How does a protein loop get a grip on a surface that mixes oily side chains with charged ones? Nonpolar groups gain from being shielded from water, while charges and backbone polar groups pay for burial unless they find a partner. That is the problem posed by the FKBP-type PPIase domain of trigger factor from Trichlorobacter lovleyi, paired here with a ranked series of nanobody variants. All structures and effects on binding are computed, not measured.

The target sequence is: GMVLTVDFSFAVPGYPEEETSGKDASVEVGNGRLLPGLEEGLIGMALGETKDITVTMPDDNPNKELAGKPGVFTVTLKEIKKKELP

The starting nanobody is: QVQLVESGGGLVQAGGSLRLSCAASGRSVSDLSMGWYRQAPGKQRELVAAISEKGRAFYGDFVKGRFTISRGNAKNTVYLQMNSLSVEDTAVYYCAATELPIFMLLNPRDSAFDYWGQGTQVTVSS

The predicted pose of the binder on its target:
Amino acid sequence: GMVLTVDFSFAVPGYPEEETSGKDASVEVGNGRLLPGLEEGLIGMALGETKDITVTMPDDNPNKELAGKPGVFTVTLKEIKKKELP
Amino acid sequence: QVQLVESGGGLVQAGGSLRLSCAASGRSVSDLSMGWYRQAPGKQRELVAAISEKGRAFYGDFVKGRFTISRGNAKNTVYLQMNSLSVEDTAVYYCAATELPIFMLLNPRDSAFDYWGQGTQVTVSS
């Protein structure tokens, strides 16, 4: 898989974006751990691109404040790396 | 790598309180999203509480204000203060952590977390 360095914010009702944002976050794609709409939206982004990615939280999300709710990630792709194997 | 060690479990009377601790090594707890899960015999593991790397806490619906997750950066430890315990709270409690921002994780199951502790038993007697 690939490891991306991103800045992001996540807009979802009830959460201040400051608490749901990050800079220089390392995100691995292709391992099935990311929200489905998010991973799909990250694939194919160009370096330096900023993209809005709409997701819907699964109904069975253990965080019940988020379960079933729509949200929008705003993501800026800063770096792409291959995952280094041990 | 990150290692997690739970402590503080035990036997407590209904209505009582316990404080669970999860000591982390390998990474600072301020760089991790961390959570507590529990599993009673014959049941699926369920989220109790989680805290983001920015300090935002979330709780499972059954908690109803009785439990508080917190972070002690100086001791590199995450805590679960459990008050007003009832027999239904009897379970093994697990600490879990990930380096990913918690809002990006797929949570159809507890598989979203990379690191898990061994679990600590909490038993609530009537």

Each candidate makes one mutation in the template, meaning the best design so far, and is compared with it.

What happens when F103I replaces an aromatic ring in the binder's CDR3 loop with a branched side chain? Predicted binding stays about the same, so the template stands. Phenylalanine rests against target F10, Y15, T20 and L66, whereas isoleucine keeps F10 and meets M57 and F73. In CDR2, binder R56 also switches its salt bridge from target E19 to E18. The gains and losses appear to cancel.

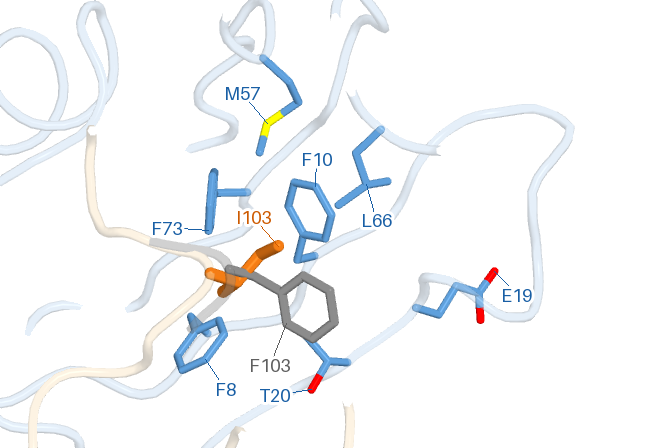
F103I near target F10, T20, M57, L66 and F73, with the old side chain gray, the new one orange and target residues blue. Only one of the repeated predictions is pictured each time, with dashes for its possible hydrogen bonds; some don't hold up in repeat predictions, and the text doesn't count them.

How does P108L, further along CDR3, fare? It is predicted to strengthen binding greatly and becomes the template. Proline has no consistent contact with the target, but leucine lies against P62 in a target loop. The added nonpolar contact is a likely reason, and removing proline's backbone constraint may help too. Binder D61 loses its contact with target K64 along the way.

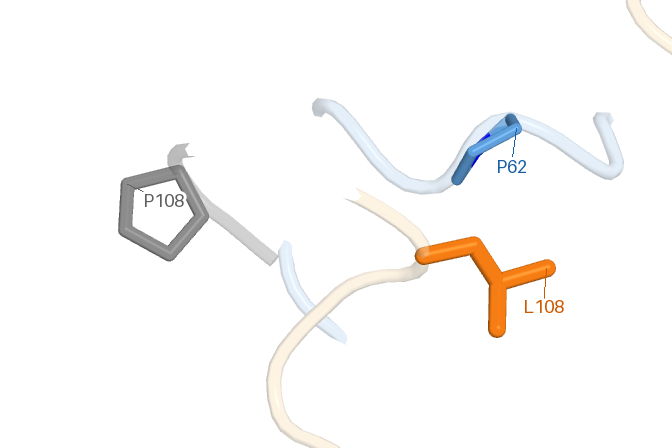
P108L beside target P62, with the old binder laid onto the new pose.

What does S52W do in CDR2? The mutation is predicted to weaken binding, so serine stays. Serine only grazes target E19, while tryptophan presses against F8, E19 and T20, and binder L100 loses touch with target R33. More contact need not mean a better fit: the large ring may crowd the site or keep water from the glutamate.

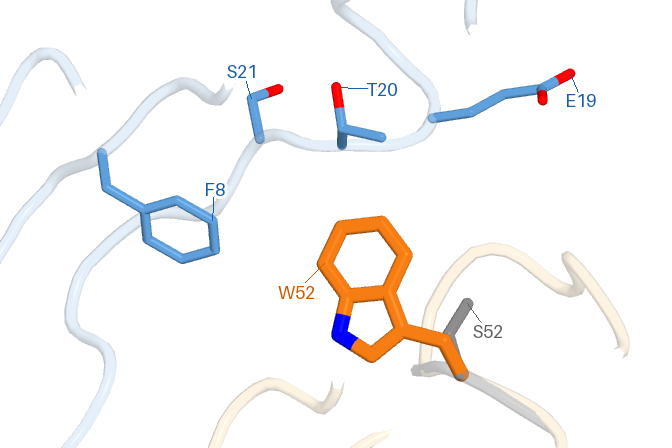
S52W with target F8, E19, T20 and S21.

And if L105D puts a negative charge into CDR3? Modelled binding weakens sharply, and the candidate is dropped. Leucine brushes target R33 and L35, whereas aspartate sits against L35 and hydrogen bonds to its backbone. That bond probably fails to repay the cost of partly burying a charge. The neighbors rearrange too, with binder L100, P101 and F103 losing target V27, F8 and F10, respectively.

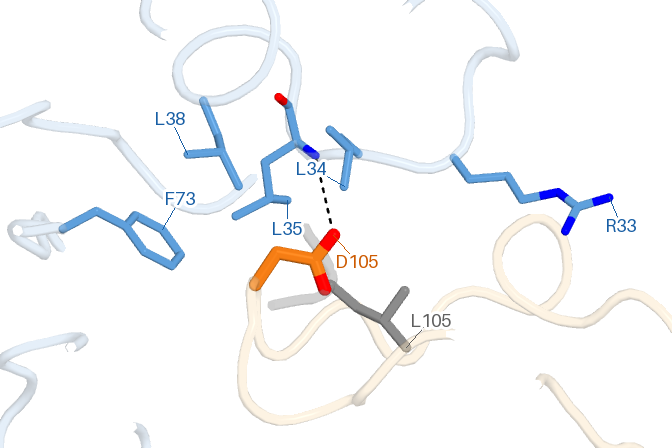
L105D near target R33, L34 and L35, with the old binder laid onto the new pose.

Does moving a side-chain branch matter, as L100I does in CDR3? It is predicted to strengthen binding, and it joins P108L in the template. Leucine touches target V27, R33 and L34, while isoleucine keeps only L34. However, binder P101 now reaches target A25, and framework residue D61 forms a salt bridge with target K64. The benefit may therefore come from how the binder settles as a whole.

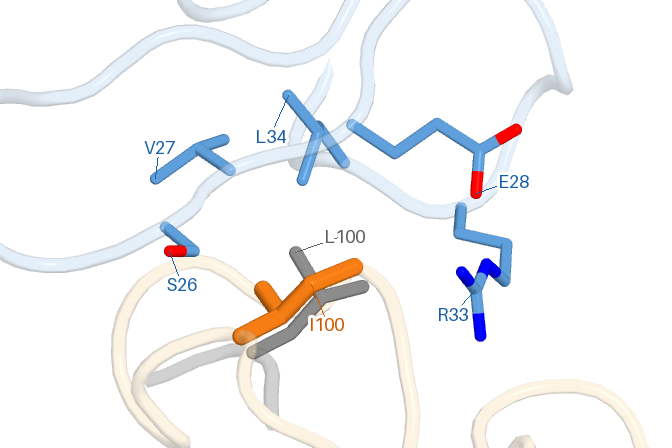
L100I with target V27, R33 and L34.

What follows from M104V, in the middle of CDR3? Binding is predicted to weaken greatly, so methionine remains. Methionine nestles among target F8, V27, L38 and F73, with a backbone hydrogen bond to the backbone of L35. Valine retains all of these except V27, while binder I100 loses target L34 and binder K54 loses target E19. A short side chain that branches next to the backbone plausibly fills this pocket poorly.

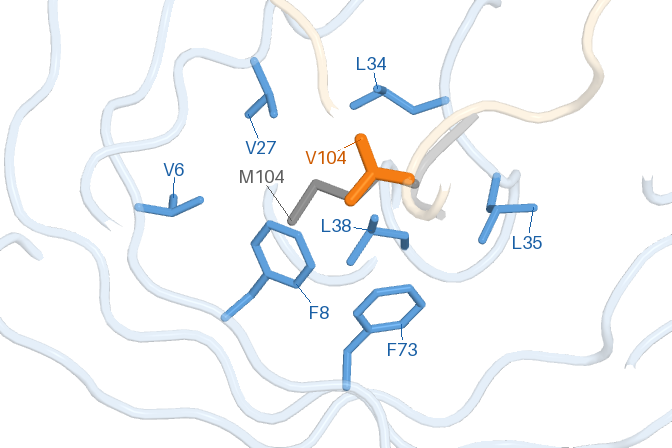
M104V among target F8, V27, L35, L38 and F73.

How about a larger side chain nearby, with L106W? The prediction is essentially unchanged, and so is the template. Tryptophan, like leucine, leans on target P36 and P58 and makes a backbone-to-backbone hydrogen bond with R33. Its extra surface finds no new partner.

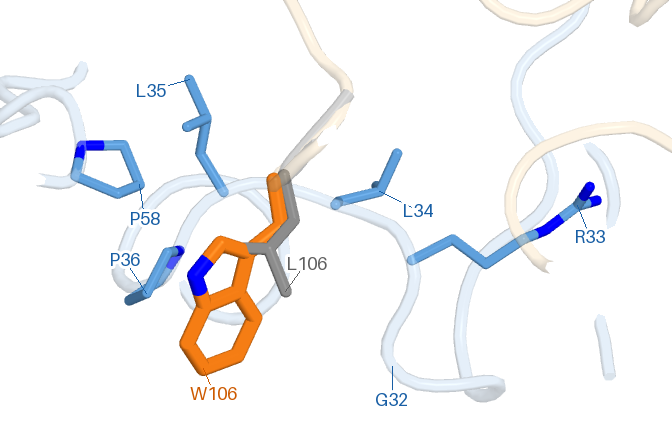
L106W with target R33, P36 and P58.

What if the same position takes a positive charge, with L106R? This is predicted to strengthen binding and is carried forward. Arginine preserves the backbone bond to target R33 and the contact with P36, and trades P58 for L35. No new salt bridge appears in this candidate, so the reason is uncertain. Arginine may suit the spot because its long stem can lie on the surface while its tip stays in water.

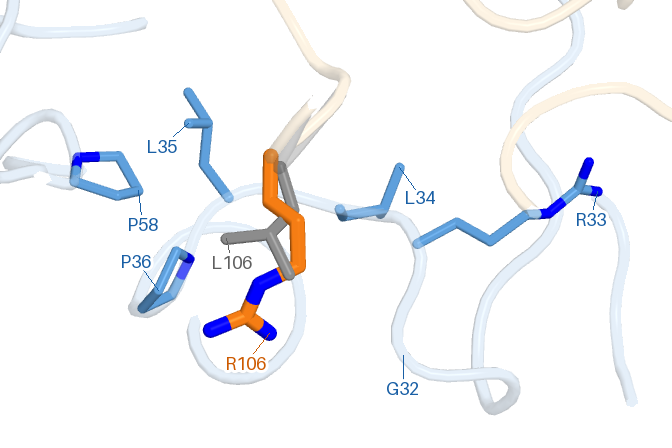
L106R with target R33, L35, P36 and P58.

Does S111H, later in CDR3, make a difference? Computed binding holds about level, and serine is kept. Both side chains merely skim target R33. Binder R106 gains a backbone hydrogen bond to target N61, without evident benefit.

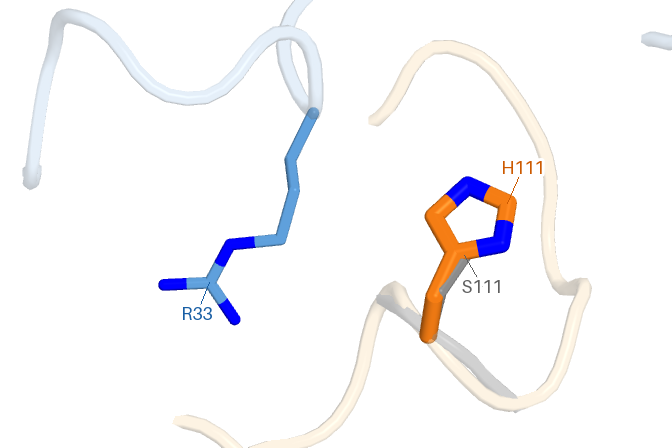
S111H beside target R33.

How does F103I behave in the current template? Here it is predicted to strengthen binding, and the template adopts it. Isoleucine keeps target F10 and T20 and exchanges Y15 and L66 for F8 and F73, aromatic residues on the target's strands. In CDR2, binder K54 and R56 leave target E19, the former to hydrogen bond with the S21 backbone and the latter to pair with E18, while binder F58 meets target P62. Since the same mutation is neutral in the starting design, its value seems to depend on the mutations accepted in between.

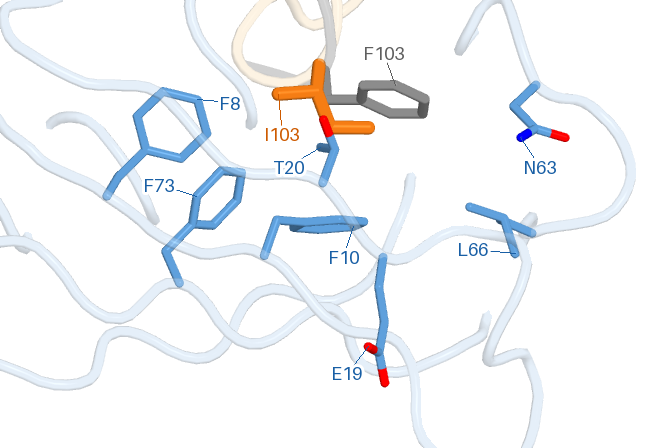
F103I with target F8, F10, T20, L66 and F73.

What comes of A112D, which places a CDR3 carboxylate near a target arginine? Predicted binding is far weaker, so alanine stays. The backbone hydrogen bond to target R33 survives, but aspartate adds no salt bridge. Binder T98 gains a hydrogen bond to R33 as binder I100 loses contact with it, and binder R106 gives up the salt bridge it has in the template with target D60. The new charge may upset the loop's polar network.

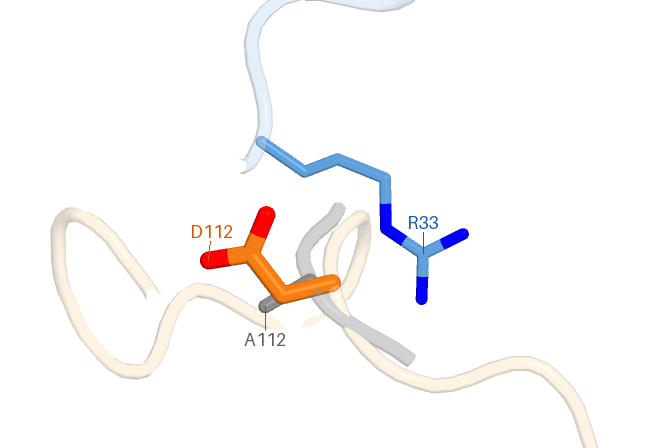
A112D beside target R33.

What about trading a polar CDR3 side chain for a nonpolar one, with N107L? The swap is predicted to weaken binding severely and is set aside. Asparagine lies against target D60 and hydrogen bonds to it. Leucine's side chain cannot make that bond and contacts target F73 instead. Binder L105 also loses its backbone bond to target N61, and binder R106 no longer rests on D60, suggesting that asparagine holds this stretch against the target loop.

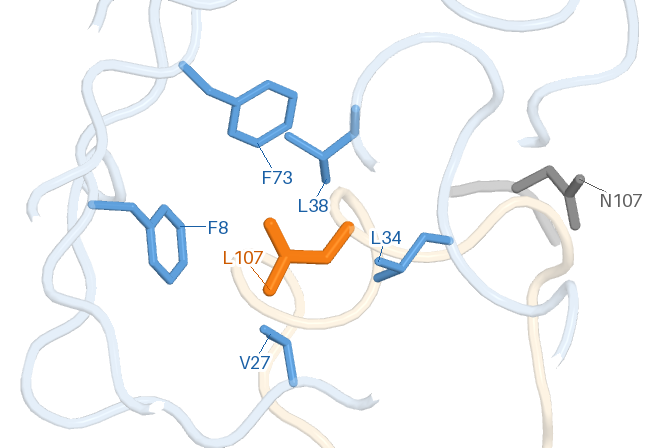
N107L near target F8, L38 and F73, with the old binder laid onto the new pose.

How does the interface respond to S111E? Expected binding hardly moves, and the template stands. Glutamate, like serine, has only glancing contact with target R33, so the opposite charges form no salt bridge. Binder I100 loses its contact with R33 at no apparent cost.

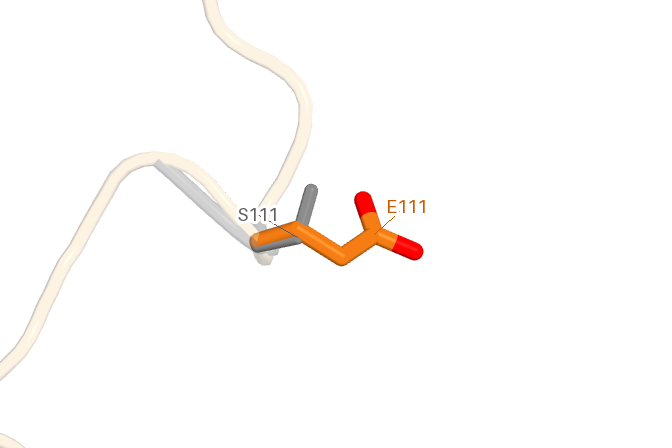
S111E, with no target residue close enough to be drawn.

Does enlarging an aromatic residue late in CDR3, with F113W, change things? It leaves predicted binding much as it is, and phenylalanine stays. Neither ring does more than brush target R33. Binder R109 gains a salt bridge with target D60 while binder I100 slips off R33, changes that may offset each other.

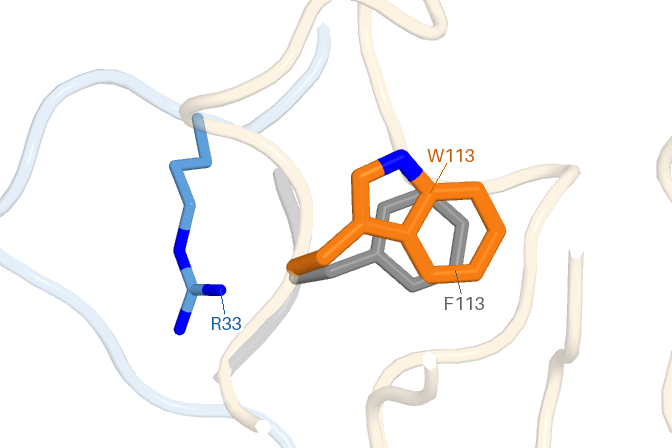
F113W beside target R33.

Back in the pocket, what does M104L do? Modelled binding is about equal, so methionine is retained. Leucine keeps target F8, L38, F73 and the backbone bond to L35, but loses V27. Valine loses V27 too and fares far worse, so that contact alone cannot explain its penalty. Leucine's greater reach or different branching is the likelier distinction.

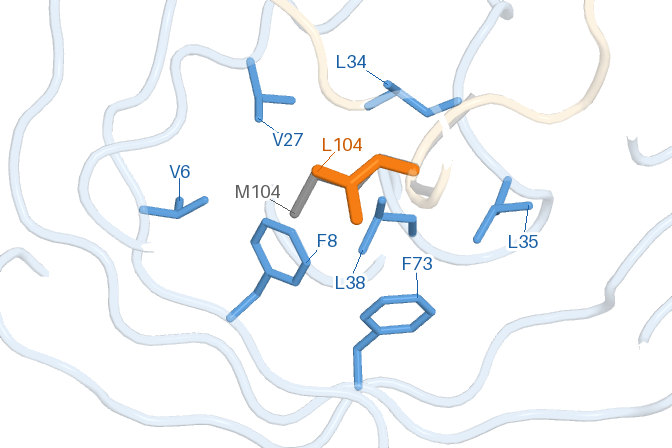
M104L among target F8, V27, L35, L38 and F73.

And a much bulkier residue there, with M104W? Binding is predicted to stay about the same, leaving the template as it is. Tryptophan preserves methionine's contacts and adds target V6, L34, L42 and V75. The pocket appears able to hold the ring, though the contacts do not explain why the extra packing brings no gain.

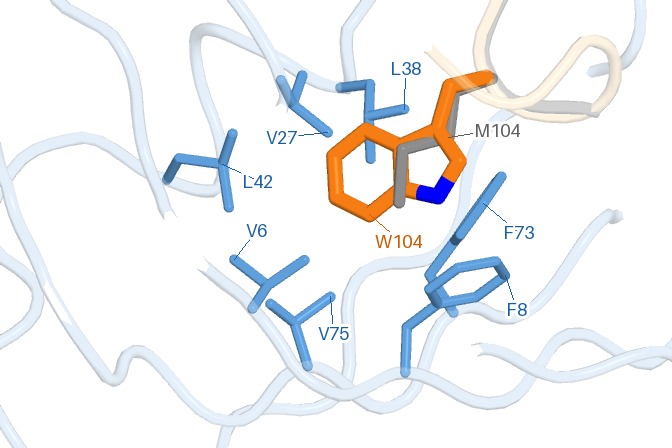
M104W among target V6, F8, V27, L38, L42, F73 and V75.

What is the effect of R109K, which exchanges one positive CDR3 residue for another? No appreciable change in binding is predicted, and arginine stays. Neither side chain has a lasting contact with the target, and the loss of binder E99's contact with target S26 seems to matter little.

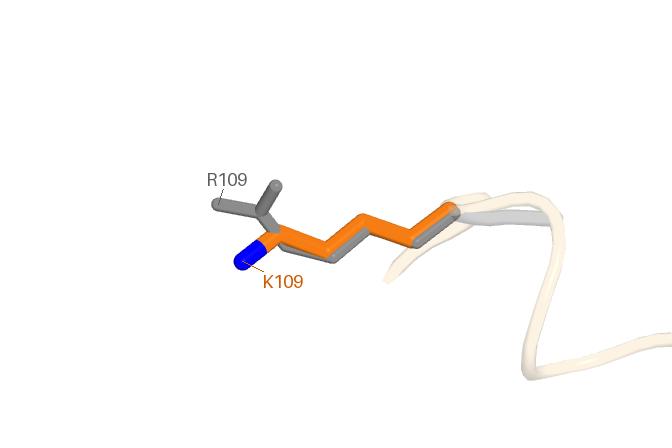
R109K, with no target residue near enough to be shown.

The best design overall combines L100I, F103I, L106R and P108L. It is predicted to bind far better than the start, with a confidently modelled interface.

Its sequence is: QVQLVESGGGLVQAGGSLRLSCAASGRSVSDLSMGWYRQAPGKQRELVAAISEKGRAFYGDFVKGRFTISRGNAKNTVYLQMNSLSVEDTAVYYCAATEIPIIMLRNLRDSAFDYWGQGTQVTVSS

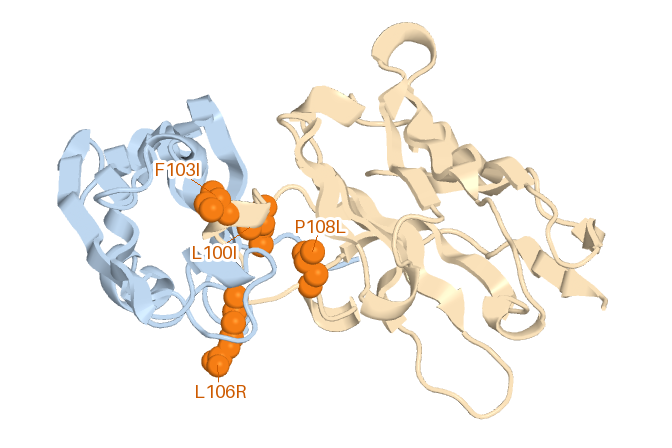
The whole final complex, with the target pale blue, the binder pale orange and side chains that differ from the start as orange spheres.

So what does this target want from a binder? The predictions favor a CDR3 with a nonpolar center and polar anchors around it. Binder position 104 occupies the pocket lined by target F8, V27, L38 and F73, where methionine, leucine and tryptophan serve about equally. Isoleucine is favored at 100, beside target L34, and at 103 against the target's phenylalanines, provided the other accepted mutations are present. Leucine at 108 covers target P62.

Around that center, the models favor arginine at 106 and asparagine at 107, both engaging target D60 in the final design. Backbone hydrogen bonds tie binder 104 and 106 to target L35 and R33, and binder D114 and R56 form salt bridges with target R33 and E18. The changes tried at binder 109, 111 and 113 make little difference. The predictions argue against valine at 104, aspartate at 105 or 112, leucine at 107 and tryptophan at 52, even where the new side chain makes contacts of its own.